Scientist: An arginine stands beside a hydrophobic patch on our target, an ABC-type ATPase from Bartonella.

The target sequence is: MQPELWIIAGVNGAGKTTFTTCRKFKMPIVNPDVLPGAPVEQGIAAVKQREALVKAQQSFAVETTATGNVFLKKVQDIKNQGFRINLVYIGLDSAKTSGLRVRSRVKSGGHNIVKEDIERRYPRSMANLPKLMEIADLSLVFDNSTSRAYSLVLHRDKGHVQFIRKDLPQWAVKAIPEKILFLNSEDKSG

The starting minibinder, 92 residues long, is: MEVNIPGFDTKAKLTLTKGPTGKGFKGAKFYIELEEESDDNDADEQAMAEDVVEFFKRNGIPNVKMSMKSKIEYSEKKKKEVKRWKINVEVL

What meets that arginine?

Colleague: The target's Arg50 pairs with Glu50 and Glu54 on the binder's first helix, which also covers target Val40, Ile44 and Val47. All structures and binding effects here are computed, not measured.

Scientist: With the start as the running best, what do the binder replacements Pro6→Leu and Glu45→Asn do?

Colleague: Predicted affinity is essentially unchanged, so the start stays. The pose shifts, and loop residue 6 goes from resting against target Val70 to grazing target Asn69. Helix residue 45 remains peripheral.

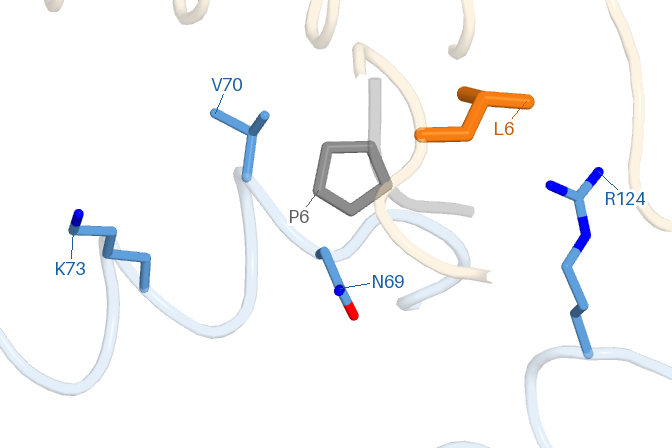
Pro6→Leu is shown near target Asn69 and Val70, with the old side chain gray, the new one orange and target residues blue. Dashes in these pictures mark polar contacts in a single prediction; only those that persist from model to model count as bonds in the text.

Scientist: What about Asp9→Gln, Glu37→Tyr and Ala49→Phe?

Colleague: That candidate is a far poorer predicted binder and is dropped. It cannot be placed reliably. Positions 9 and 37 only skimmed the target, but Ala49 sat against target Val40, where phenylalanine may not fit.

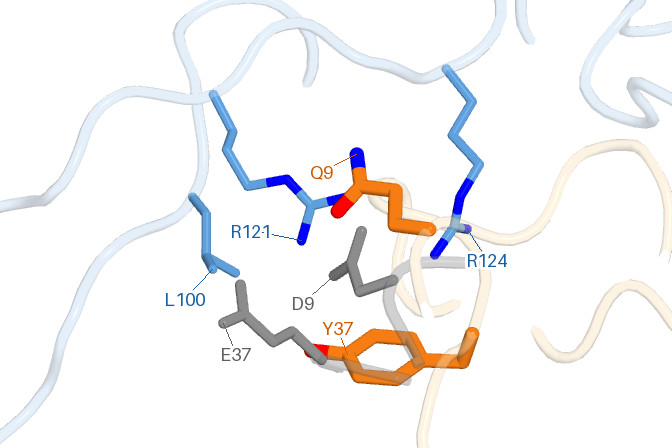
Glu37→Tyr and Asp9→Gln are overlaid on the earlier pose near target Arg121 and Arg124.

Scientist: And Ser38→Leu, Ala47→Glu and Glu54→Leu?

Colleague: Predicted affinity increases greatly, making this the running best. In a shifted pose, Glu47 forms a salt bridge with target Arg121, whereas alanine merely brushed target Thr67. Leu54 gives up the bridge to target Arg50 but lies against target Val47 and Glu51, probably relieving repulsion from that glutamate. Leu38 makes little contact, while nearby Asp40 and Asn41 gain hydrogen bonds to target Asn69. No replacement can be credited alone.

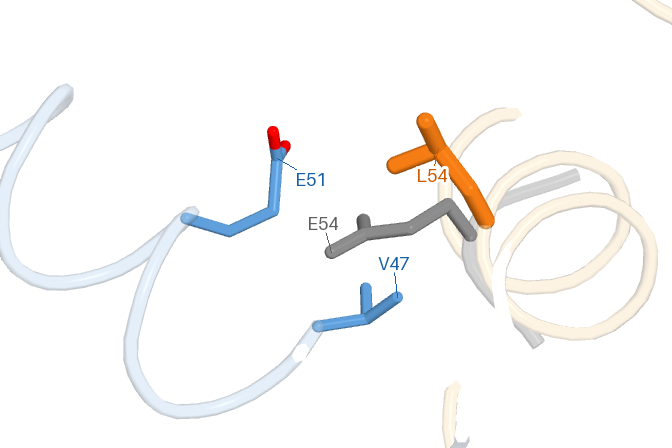
Glu54→Leu appears beside target Val47 and Glu51, with the old binder overlaid on the new pose.

Scientist: How do Asp51→Ser and Val53→Ala compare?

Colleague: They are computed to be about neutral and are not kept. Ser51 loses a salt bridge to target Lys74, and Ala53 reaches target Ile44 but no longer target Val47. The helix apparently tolerates this trimming.

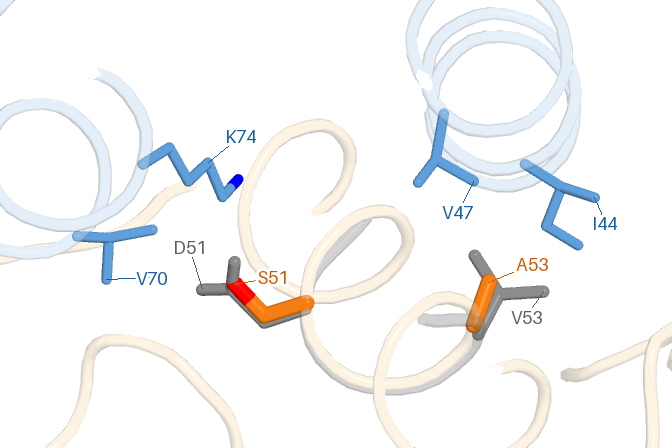
Val53→Ala and Asp51→Ser are shown with target Ile44, Val47, Val70 and Lys74.

Scientist: What of Asp39→Ala and Asn41→Ser, in the loop before the helix?

Colleague: The pair is predicted to diminish binding and is discarded. Ala39 preserves a backbone hydrogen bond to target Arg124. Asn41 nestled against target Gly68 and Val70 and bonded to the backbone of target Asn69 and Val70. The shorter serine keeps only the bond to Asn69, which may explain the decline.

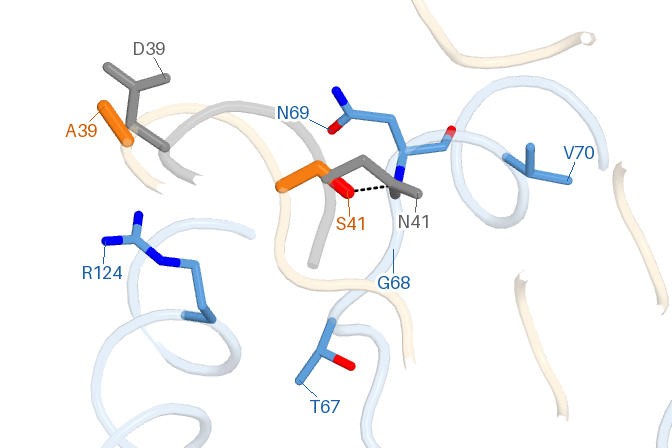
Asn41→Ser and Asp39→Ala are shown with target Gly68, Asn69, Val70 and Arg124.

Scientist: Suppose we take Asp42→Glu and Glu47→Thr?

Colleague: The modelled interface deteriorates sharply, so neither stays. Thr47 loses the salt bridge to target Arg121. Glu42 still pairs with target Arg120, but its backbone bond to target Arg121 disappears. Releasing that arginine is a plausible cause.

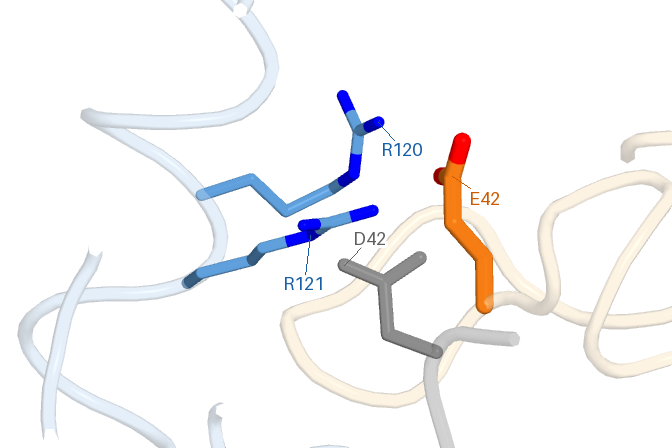
Asp42→Glu appears beside target Arg120 and Arg121.

Scientist: What happens with Glu45→Trp and Asp51→Phe?

Colleague: Predicted affinity decreases steeply, and the running best stands. No dependable binding arrangement emerges. Glu45 lay at the fringe of target Pro39 and Val40, while Asp51 paired with target Lys74. Since serine was tolerated at 51, aromatic bulk seems a likelier problem than losing that bridge.

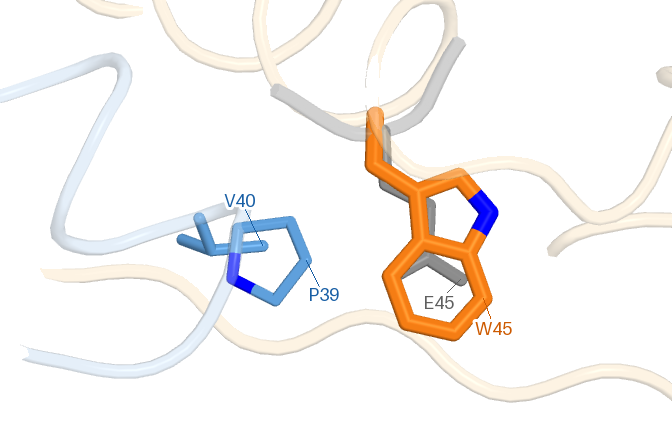
Glu45→Trp is shown near target Pro39 and Val40.

Scientist: And Ala43→Glu, Glu47→Tyr and Glu50→Gln?

Colleague: They are computed to be strongly unfavorable and are dropped. Tyr47 forfeits the bridge to target Arg121, and Gln50 trades bridges to target Arg50 and Lys74 for a hydrogen bond to that Arg50. Glu43 finds no lasting partner. This basic surface seems to need acids in particular places.

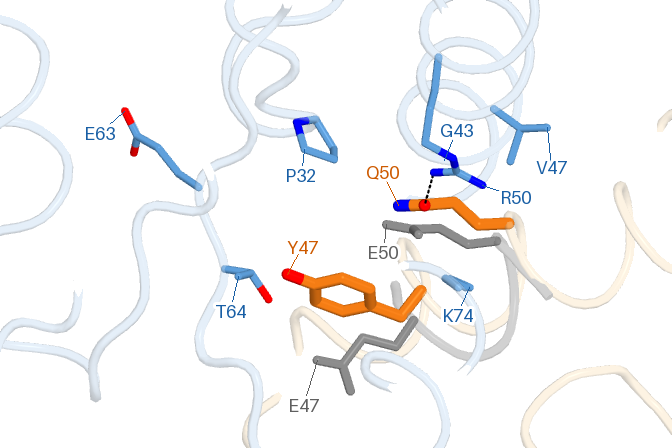
Glu50→Gln and Glu47→Tyr are shown with target Val47, Arg50, Thr64 and Lys74.

Scientist: How about Asp40→Glu with Val53→Ala?

Colleague: This candidate is a better predicted binder and becomes the running best. Asp40 engaged target Asn69 through side chain and backbone, whereas the backbone of Glu40 bonds to target Asn69 and Arg124. Ala53 retains target Ile44. That alanine appeared in a neutral pair earlier, so the loop may be responsible, though neither replacement is isolated.

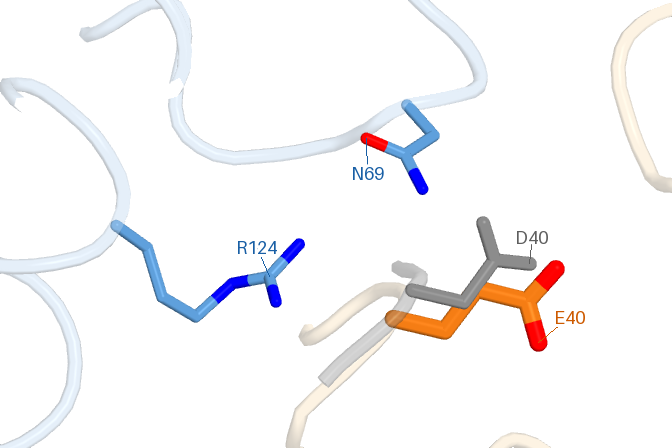
Asp40→Glu appears with target Asn69 and Arg124.

Scientist: What do Leu38→His and Glu40→Ala do?

Colleague: They are predicted to diminish binding greatly and are not kept. His38 adds contact with target Arg120, but Ala40 loses the backbone bonds to target Asn69 and Arg124. A side chain can influence backbone shape, so the loop may sit less well.

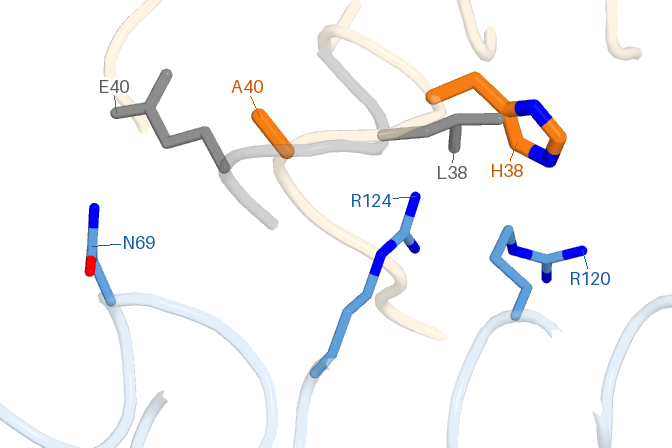
Glu40→Ala and Leu38→His are shown with target Asn69, Arg120 and Arg124.

Scientist: And Glu40→Ile with Glu50→Leu?

Colleague: That is a far poorer predicted binder, also set aside. Its placement is too uncertain to read contacts. Leucine cannot reproduce Glu50's bridges to target Arg50 and Lys74, and branched isoleucine might distort the loop.

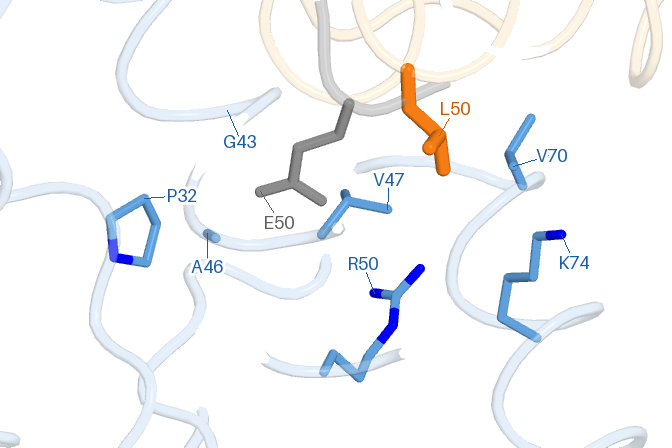
Glu50→Leu is shown among target Gly43, Ala46, Arg50 and Lys74.

Scientist: Where do Asp39→Gln and Glu45→Leu lead?

Colleague: The modelled interface deteriorates greatly, leaving the running best in place. Residue 39 now bonds to target Arg124 through its side chain instead of its backbone, while Leu45 stays marginal. Glu40 and Asn41 lose hydrogen bonds to target Asn69, suggesting a displaced loop.

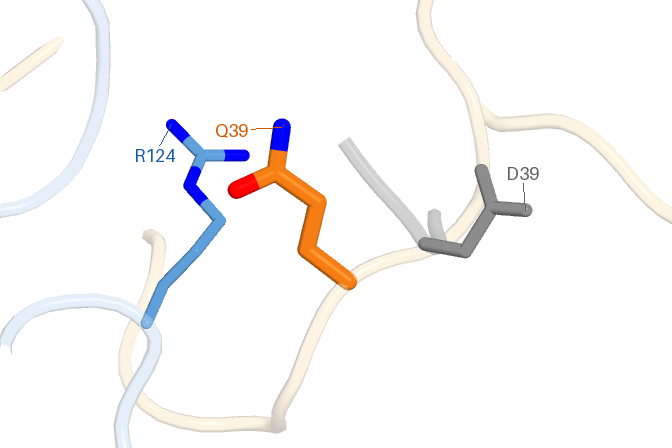
Asp39→Gln appears beside target Arg124, with the old binder overlaid on the new pose.

Scientist: What about Pro6→Val and Arg58→Met?

Colleague: Predicted affinity holds roughly steady, and neither is adopted. Position 6 only grazes target Val70 either way. Met58 loses the helix's salt bridge to target Asp77, apparently at little cost.

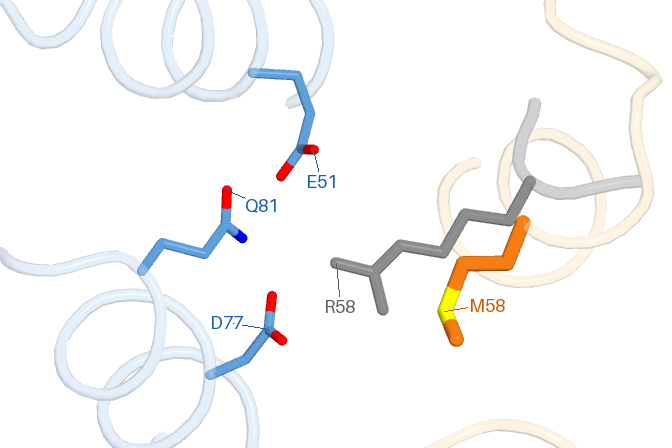
Arg58→Met is shown with target Glu51, Asp77 and Gln81.

Scientist: And Phe8→Tyr with Lys57→Leu?

Colleague: Together they are predicted to boost binding, giving a new running best. Either ring at loop position 8 rests against target Val70, and Leu57 lies against target Glu51 as lysine did. These similar contacts don't explain the gain.

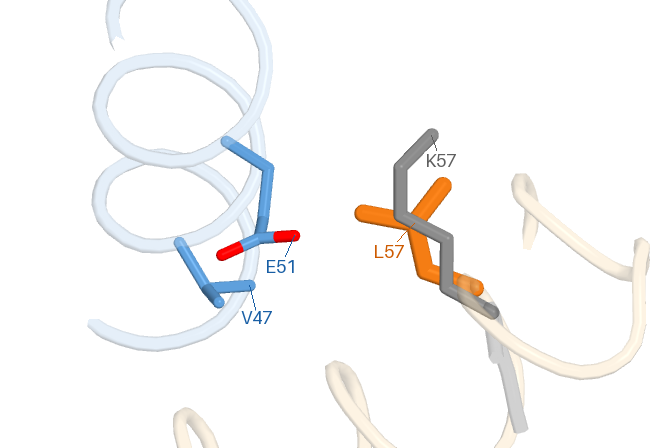
Lys57→Leu appears beside target Val47 and Glu51.

Scientist: How do Arg58→Ala, Lys65→Arg and Met68→Arg fare?

Colleague: They are computed to be highly unfavorable and are discarded. Ala58 loses bridges to target Glu51 and Asp77. On the fourth strand, residue 65 still only skims target Ile44, while Arg68 puts a charge where methionine met target Val40. That mismatch may matter, and the loop loses bonds to target Asn69 and Arg124 too.

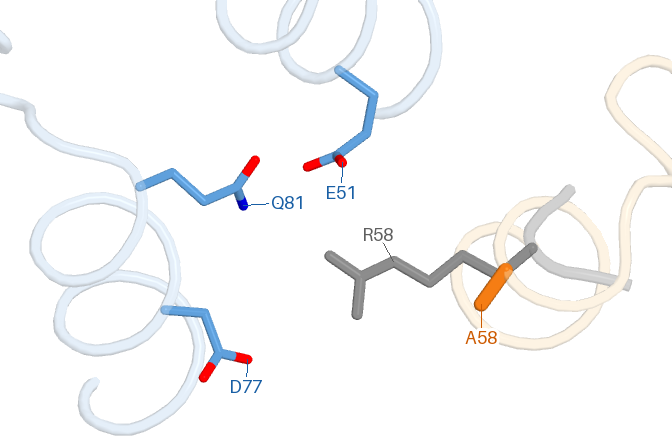
Arg58→Ala is shown with target Glu51, Asp77 and Gln81.

Scientist: What if Arg58→Ala comes with Asp39→Glu?

Colleague: Predicted affinity scarcely changes, so the running best stays. Glu39 keeps the backbone bond to target Arg124. Arg58's bridges vanish again, which points toward the strand replacements as the previous candidate's problem.

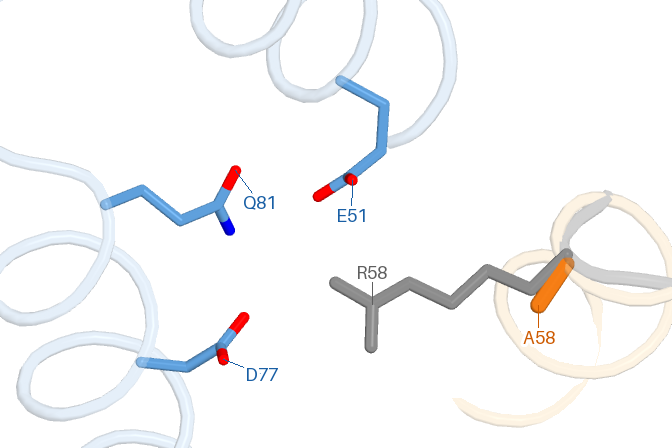
Arg58→Ala appears near target Glu51, Asp77 and Gln81.

Scientist: Which candidate is best overall?

Colleague: The one carrying Phe8→Tyr, Ser38→Leu, Asp40→Glu, Ala47→Glu, Val53→Ala, Glu54→Leu and Lys57→Leu. It is a far better predicted binder than the start, with a confidently modelled interface.

Its sequence is: MEVNIPGYDTKAKLTLTKGPTGKGFKGAKFYIELEEELDENDADEQEMAEDVALFFLRNGIPNVKMSMKSKIEYSEKKKKEVKRWKINVEVL

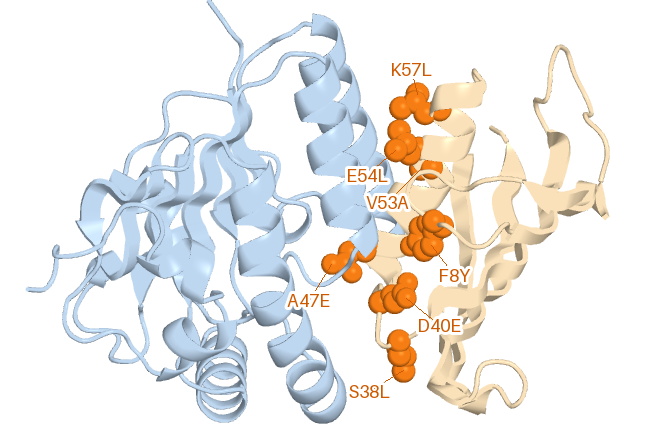
The whole complex shows the target in pale blue and the binder in pale orange, with side chains differing from the start as orange spheres.

Scientist: So what does this target want from a binder?

Colleague: The predictions favor acids facing its basic residues: Asp42 at target Arg120, Glu47 at target Arg121, and Glu50 at target Arg50 and Lys74. They favor a loop with an acid at 39, Glu40 and Asn41, hydrogen bonding to target Asn69 and Arg124. Gln46, never varied, bonds to target Asp33 and Gln42.

Nonpolar side chains suit the stretch from target Val40 to Glu51: alanine at binder positions 49 and 53, leucine at 54 and 57, and methionine at 66 and 68. Tyr8 covers target Val70, while Arg58 appears dispensable. Although the replacements came in groups, the predictions argue against removing the acids at 39, 40, 47 or 50, placing large aromatics at 45, 49 or 51, or putting a charge at 68.